Scientist: The target is a two-component system response regulator from Alphaproteobacteria.

Target sequence: MAKEYDISKISFLIIDDNRYMRRIVNSALKGFGVSKLFEASDAAEGFELFRTQMIDIIIVDYKMPTLDGVEFVQLVRTARDSPNPYVPIIMLSAYTNRATVEHARDAGITEFLSKPISAKSLFLYIVATLEHPRNFIRSPGYFGPDRRRKDDTAYKGPERRKSAPSL

Starting minibinder sequence: MVEELLRVYREKAKKGEVEVDEFYSPDGPIFLATFRYNGEIYQILAYEDENGKPRQEFFRVDEDGNPEPLAQ

Every structure here is predicted, and every outcome is computed from those structures rather than measured.

What happens with methionine in place of the binder's Phe59?

Colleague: Phe59 rests against the target's Tyr20 and Ile24. The replacement ranks far lower than the starting design, which remains the incumbent. No reliable bound arrangement emerges, perhaps because a flexible chain cannot cover this hydrophobic patch as a flat ring does.

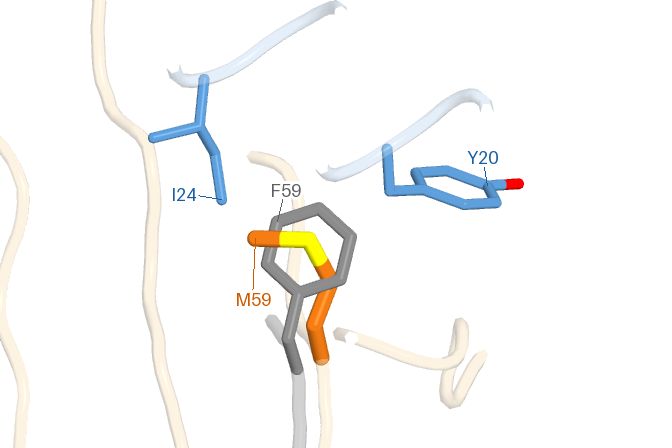
Methionine in place of Phe59, with the old side chain gray, the new one orange, and target Tyr20 and Ile24 blue. Throughout, dashed lines are the polar contacts of just the one model drawn; only those that persist from model to model count as bonds in the text.

Scientist: What about tryptophan in place of the binder's Asn66?

Colleague: Asn66 touches target Asn18 and hydrogen-bonds to target Lys115. Predicted affinity decreases sharply, and the binder's placement becomes uncertain. A bulky indole probably suits this polar spot poorly, and it cannot accept the hydrogen bond as the amide does.

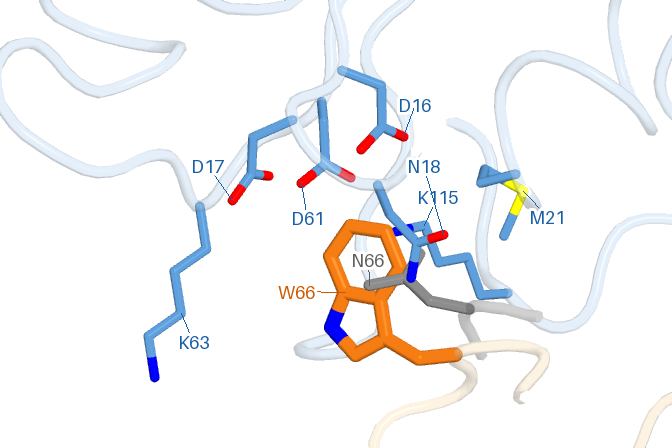
Tryptophan in place of Asn66, near target Asn18, Lys115 and their neighbors.

Scientist: And phenylalanine in place of the binder's Tyr47, with isoleucine in place of Pro67?

Colleague: Tyr47 hydrogen-bonds to target Arg23, while Pro67 nestles against target Tyr20, Met21 and Ile24. The pair is computed to be strongly unfavorable, with no dependable complex. Losing either the hydroxyl or proline's rigid ring could be responsible.

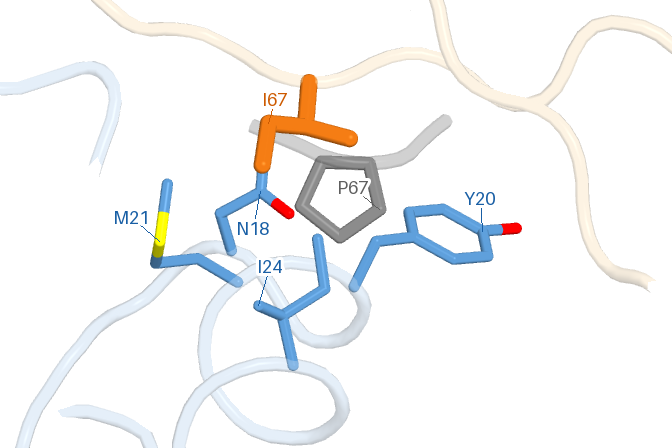
Isoleucine in place of Pro67, beside target Asn18, Tyr20, Met21 and Ile24.

Scientist: How does lysine in place of the binder's Gln43 fare?

Colleague: Gln43, on the third strand, only grazes target Ile24, Pro116 and Ile117. The modelled interaction gets much weaker, and no clear docking position remains. A positive charge may be costly to bury beside these nonpolar residues.

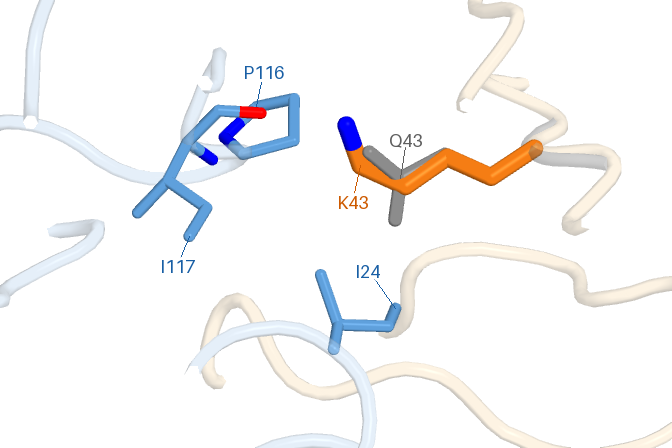
Lysine in place of Gln43, overlaid on the earlier pose by target Ile24, Pro116 and Ile117.

Scientist: What comes of tyrosine in place of the binder's Gly28?

Colleague: This loop glycine has no consistent contact with the target. The variant ranks higher and becomes the incumbent. Tyr28 hydrogen-bonds to target Ser27 and lies against both that serine and Lys30. The gain plausibly comes from reaching helix surface that glycine, lacking a side chain, cannot.

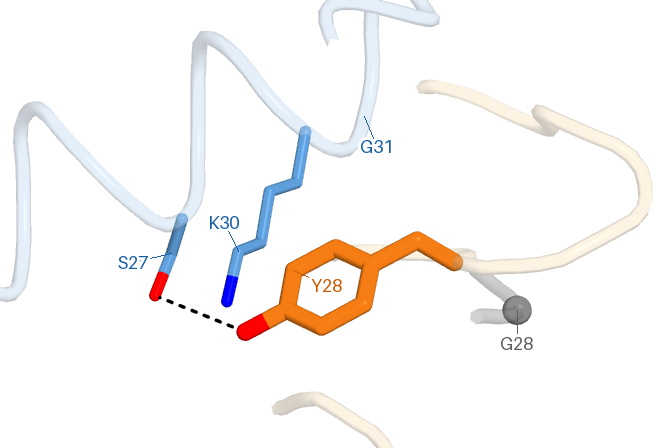
Tyrosine in place of Gly28, with the old binder overlaid on the new pose by target Ser27, Lys30 and Gly31.

Scientist: With Tyr28 kept, what does aspartate in place of the binder's Gly65 do?

Colleague: Gly65 lightly brushes target Met21, Ala94 and Lys115. Predicted affinity is about the same, so the incumbent stays. Asp65 meets target Ala94, Lys115 and Pro116, but hydrogen bonds disappear from binder Glu19 to target Ser118 and from binder Gln43 to the target's Ile117 backbone. The gains and losses may cancel.

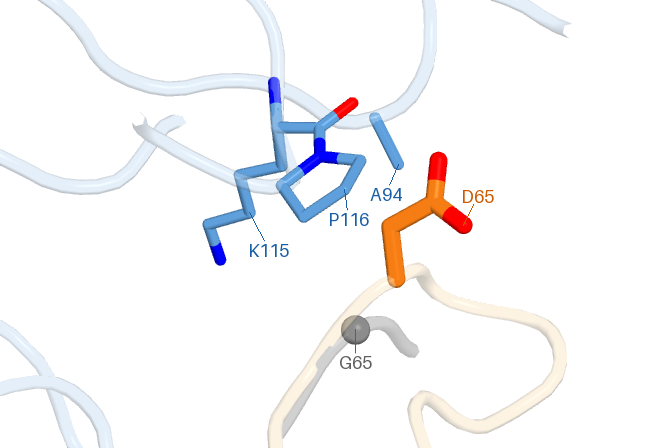
Aspartate in place of Gly65, beside target Ala94, Lys115 and Pro116.

Scientist: What about valine in place of the binder's Phe59?

Colleague: That removes the fourth-strand ring covering target Tyr20 and Ile24, and it is expected to reduce affinity greatly. As with methionine, the binder cannot be placed reliably. Hydrophobicity alone seems insufficient without the ring's size and shape.

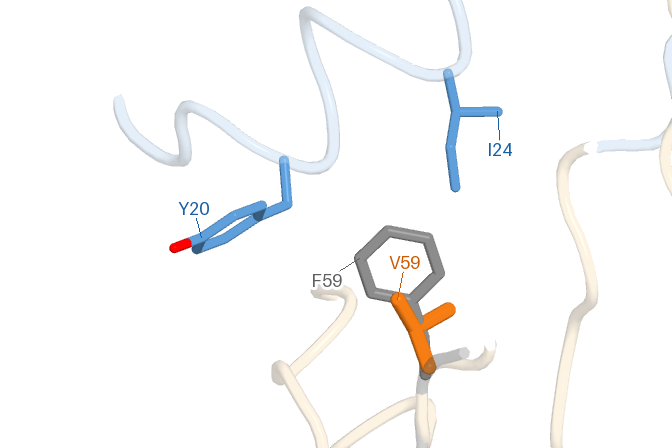
Valine in place of Phe59, overlaid on the earlier pose by target Tyr20 and Ile24.

Scientist: And asparagine in place of the binder's Asp64?

Colleague: From its loop, Asp64 forms a salt bridge with target Lys63 and a hydrogen bond with target Tyr95. The ranking hardly moves, and the incumbent stands. Asn64 keeps only the bond to Tyr95, which suggests that the salt bridge adds little.

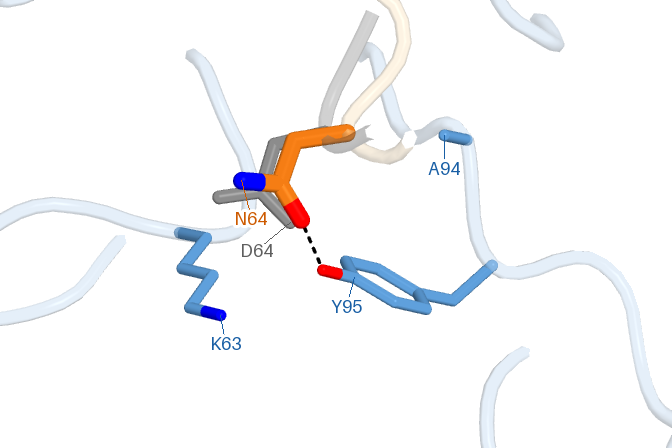
Asparagine in place of Asp64, near target Lys63, Ala94 and Tyr95.

Scientist: What follows from isoleucine in place of the binder's Leu45?

Colleague: Leu45, on the third strand, leans on target Arg23 and Ile24. The modelled interaction gets weaker, so leucine stays. Ile45 reaches only Ile24, while binder Leu32 loses that same residue and binder Glu19 loses its bond to target Ser118. Branching closer to the backbone probably disturbs the fit.

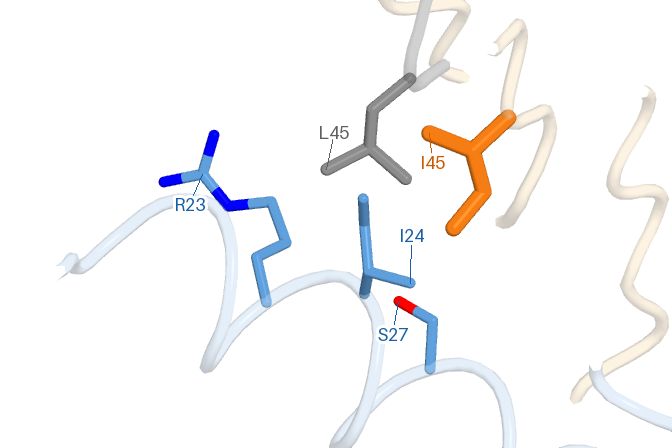
Isoleucine in place of Leu45, beside target Arg23, Ile24 and Ser27.

Scientist: How about glycine in place of the binder's Phe23, with aspartate in place of Gly65?

Colleague: Phe23, on the first strand, contacts target Gly31, Phe32, Ala119, Lys120 and Phe123, while Gly65 skims target Met21, Ala94 and Lys115. This trial ranks far lower. Gly23 scarcely reaches Gly31, and Asp65 repeats its earlier contacts. Binder Tyr24 gains a backbone hydrogen bond to target Gly31, but contacts with target Ser118 and Ile24 are lost. Since Asp65 alone is neutral, the missing ring is the likely cause.

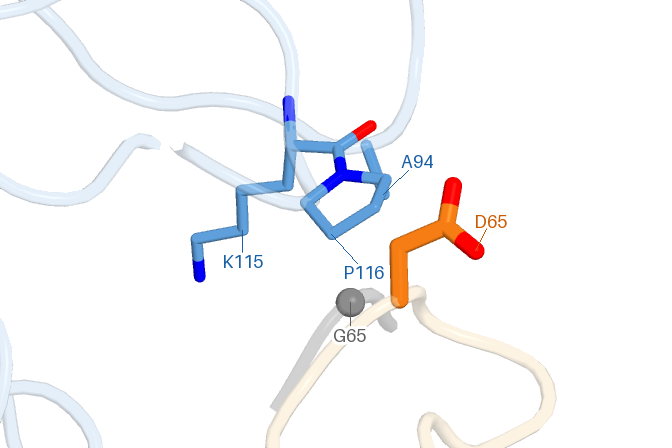
Aspartate in place of Gly65, with target Ala94, Lys115 and Pro116.

Scientist: What happens with alanine in place of both Leu32 and Pro67 in the binder?

Colleague: Both touch target Ile24, and Pro67 also meets target Tyr20 and Met21. Predicted affinity decreases steeply, leaving no trustworthy bound structure. Smaller side chains presumably leave the hydrophobic patch underfilled, though the trial cannot separate their effects.

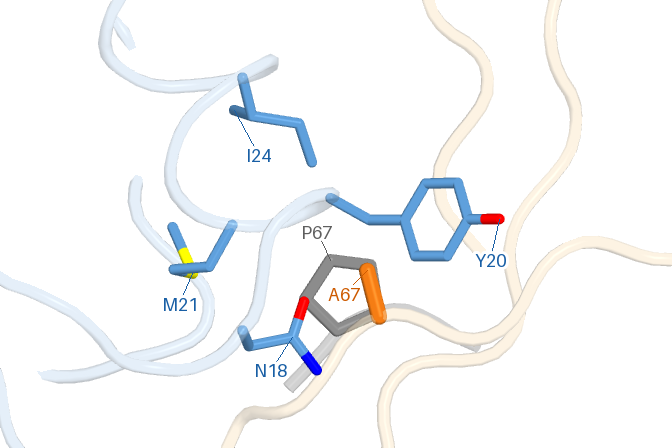
Alanine in place of Pro67, overlaid on the earlier pose by target Asn18, Tyr20, Met21 and Ile24.

Scientist: And tyrosine in place of the binder's Phe23?

Colleague: The phenylalanine sits among target Gly31, Phe32, Ala119, Lys120 and Phe123. The replacement is computed to be roughly neutral and is not kept. Tyr23 still touches Phe32, Ala119 and Lys120, so the ring apparently preserves what matters.

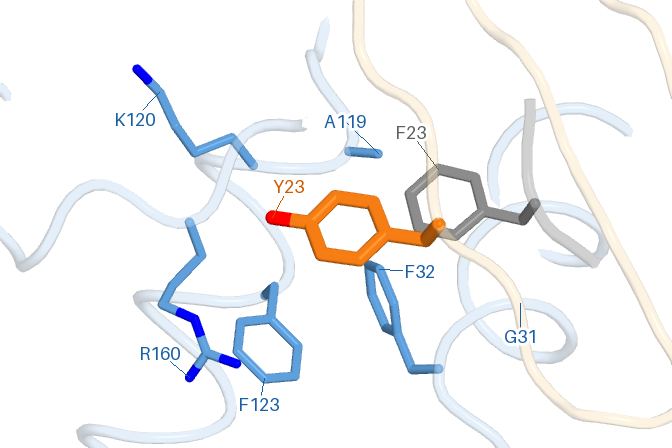
Tyrosine in place of Phe23, among target residues including Phe32, Ala119 and Lys120.

Scientist: What about glutamine in place of the binder's Ser25, with isoleucine in place of Gly65?

Colleague: Ser25 sits in a loop against target Gly31, and Gly65 makes glancing contact with target Met21, Ala94 and Lys115. Together the replacements are expected to reduce affinity severely. No convincing complex forms in the prediction. Either larger side chain might crowd the interface, but neither can be singled out.

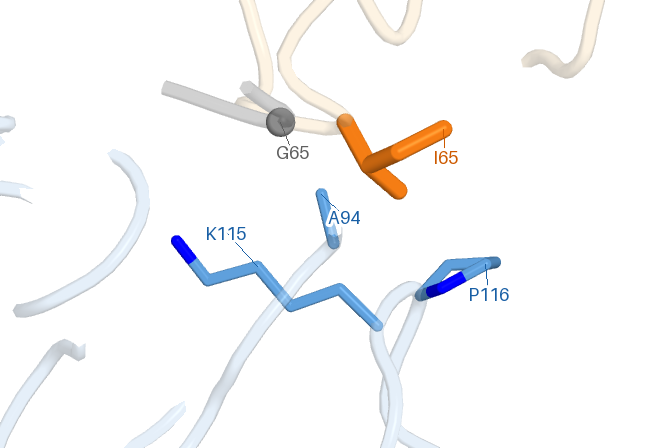
Isoleucine in place of Gly65, near target Ala94, Lys115 and Pro116.

Scientist: How does the binder fare with glutamate in place of Tyr24 and valine in place of Ile30?

Colleague: Tyr24 has no lasting target contact, while Ile30 lies against target Ser27 and Ala28. Predicted affinity increases, and both replacements enter the incumbent. Glu24 also stays clear of the target, and Val30 touches target Ser27 and Gly31.

Hydrogen bonds appear from binder Asp21 to target Ser118 and from binder Ser25 to the target's Gly31 backbone. Meanwhile binder Glu19 releases Ser118, and Asp21 loses its packing against target Ala119 and its bond to the target's Lys120 backbone. The smaller valine may let this edge settle differently, but the credit belongs to the pair.

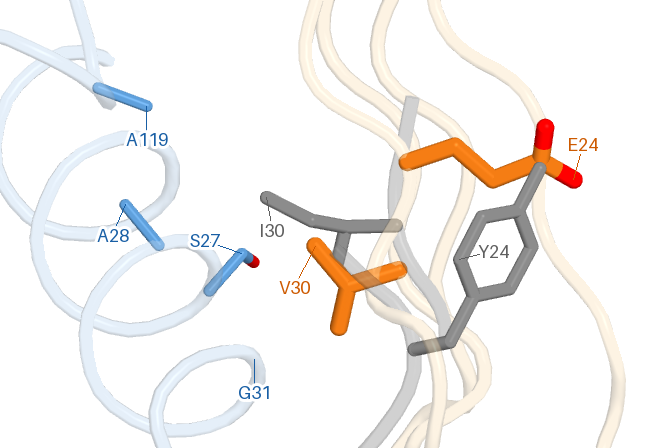
Valine in place of Ile30 and glutamate in place of Tyr24, with target Ser27, Ala28, Gly31 and Ala119.

Scientist: What does leucine in place of the binder's Pro67 do?

Colleague: Pro67, on the fifth strand, fits against target Tyr20, Met21 and Ile24. The variant ranks far lower than the incumbent. Leu67 keeps those partners and adds a backbone hydrogen bond to target Asn18, but the binder shifts. Its Tyr9 meets the target's C-terminal tail, while its Asp21 and Ser25 lose their new hydrogen bonds. Proline's compact, rigid shape may keep the wider interface aligned.

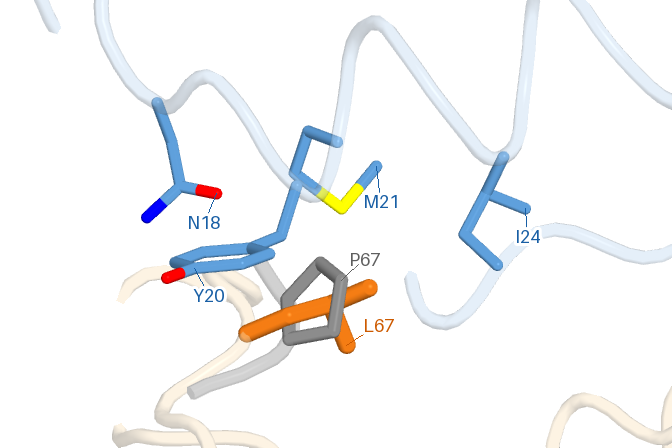
Leucine in place of Pro67, with the old binder overlaid on the new pose by target Asn18, Tyr20, Met21 and Ile24.

Scientist: And glutamate in place of the binder's Leu45?

Colleague: Leu45 now contacts target Arg23, Ile24 and Ser27. The replacement is computed to be highly unfavorable. Glu45 makes a salt bridge with Arg23 but gives up the packing, and binder Phe23, Ser25 and Tyr28 no longer rest against target Gly31. Taken with the isoleucine result, this suggests a need for both leucine's nonpolar character and its shape.

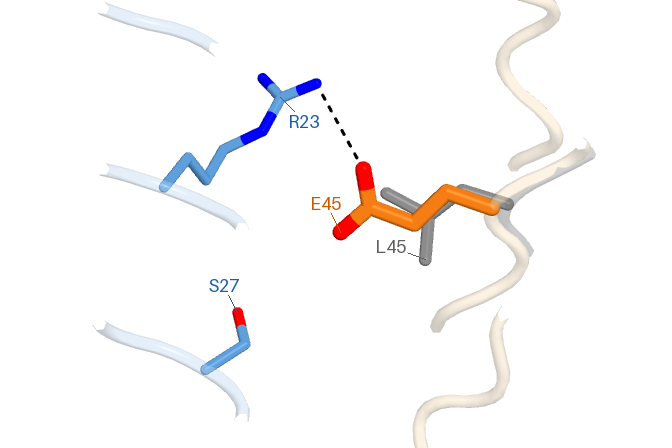
Glutamate in place of Leu45, with the old binder overlaid on the new pose by target Arg23 and Ser27.

Scientist: What about alanine in place of the binder's Val18?

Colleague: Val18 lies in a loop with no persistent target contact. The modelled interaction gets stronger, making this the incumbent. Ala18 has no regular partner on the target either, so the contacts do not explain the gain.

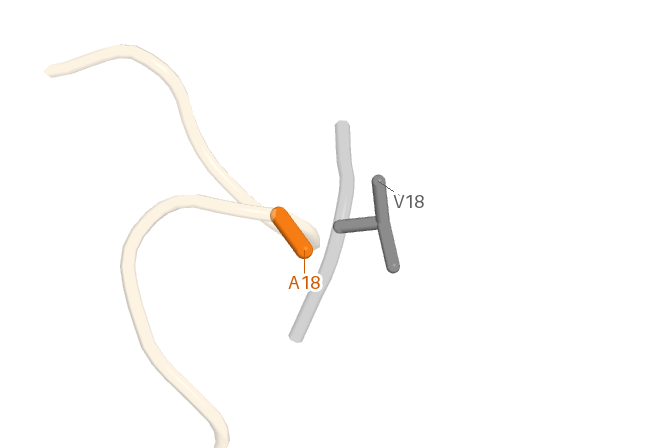
Alanine in place of Val18, with no target residue close enough to be drawn.

Scientist: On this incumbent, what comes of tyrosine in place of the binder's Phe23?

Colleague: Here Phe23 touches target Gly31, Phe32 and Ala119. Predicted affinity is again essentially unchanged, and phenylalanine stays. Tyr23 keeps those contacts and hydrogen-bonds to the Gly31 backbone, perhaps only repaying the cost of taking its hydroxyl out of water.

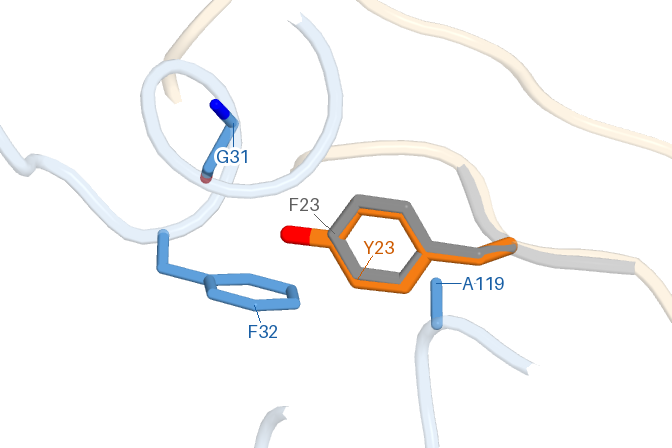
Tyrosine in place of Phe23, beside target Gly31, Phe32 and Ala119.

Scientist: Which design ranks highest overall?

Colleague: The one carrying Ala18, Glu24, Tyr28 and Val30. It ranks far higher than the start, and its interface is predicted with confidence.

Its sequence is: MVEELLRVYREKAKKGEAEVDEFESPDYPVFLATFRYNGEIYQILAYEDENGKPRQEFFRVDEDGNPEPLAQ

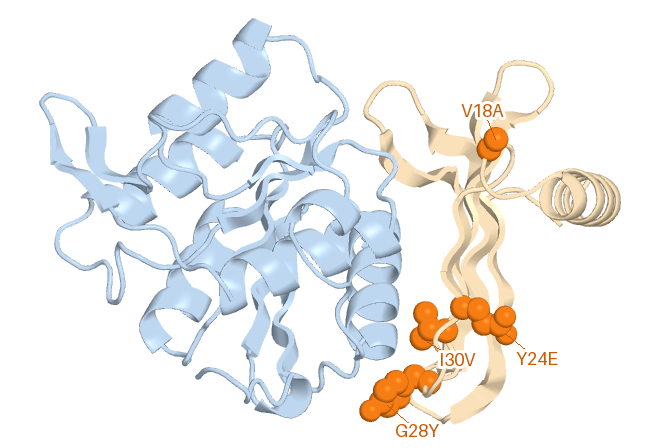
The final complex, with the target pale blue, the binder pale orange and side chains that differ from the start as orange spheres.

Scientist: So what does this target want from a binder?

Colleague: The predictions favor closely fitted nonpolar cover around the target's Tyr20, Met21 and Ile24. On the binder, that means an aromatic ring at 59, proline at 67 and leucine at 45, with Leu32 alongside. They also favor phenylalanine or tyrosine at binder position 23, facing target Phe32 and Ala119, and tyrosine at 28, which ends up against target Gly31 and Gly33. The binder's Glu24 and Val30 are favored as a pair, and Ala18 for no evident reason.

Polar contacts surround this core. Binder Tyr47 and Glu57 engage target Arg23, binder Asn66 meets target Lys115, and binder Asp21 meets target Ser118. Either aspartate or asparagine at binder position 64 serves target Tyr95.

In the binder, the predictions argue against removing the rings at 23 and 59, putting lysine at 43 or glutamate at 45, and adding bulk at 66 or 67. A new salt bridge or hydrogen bond does not appear to make up for disturbed packing.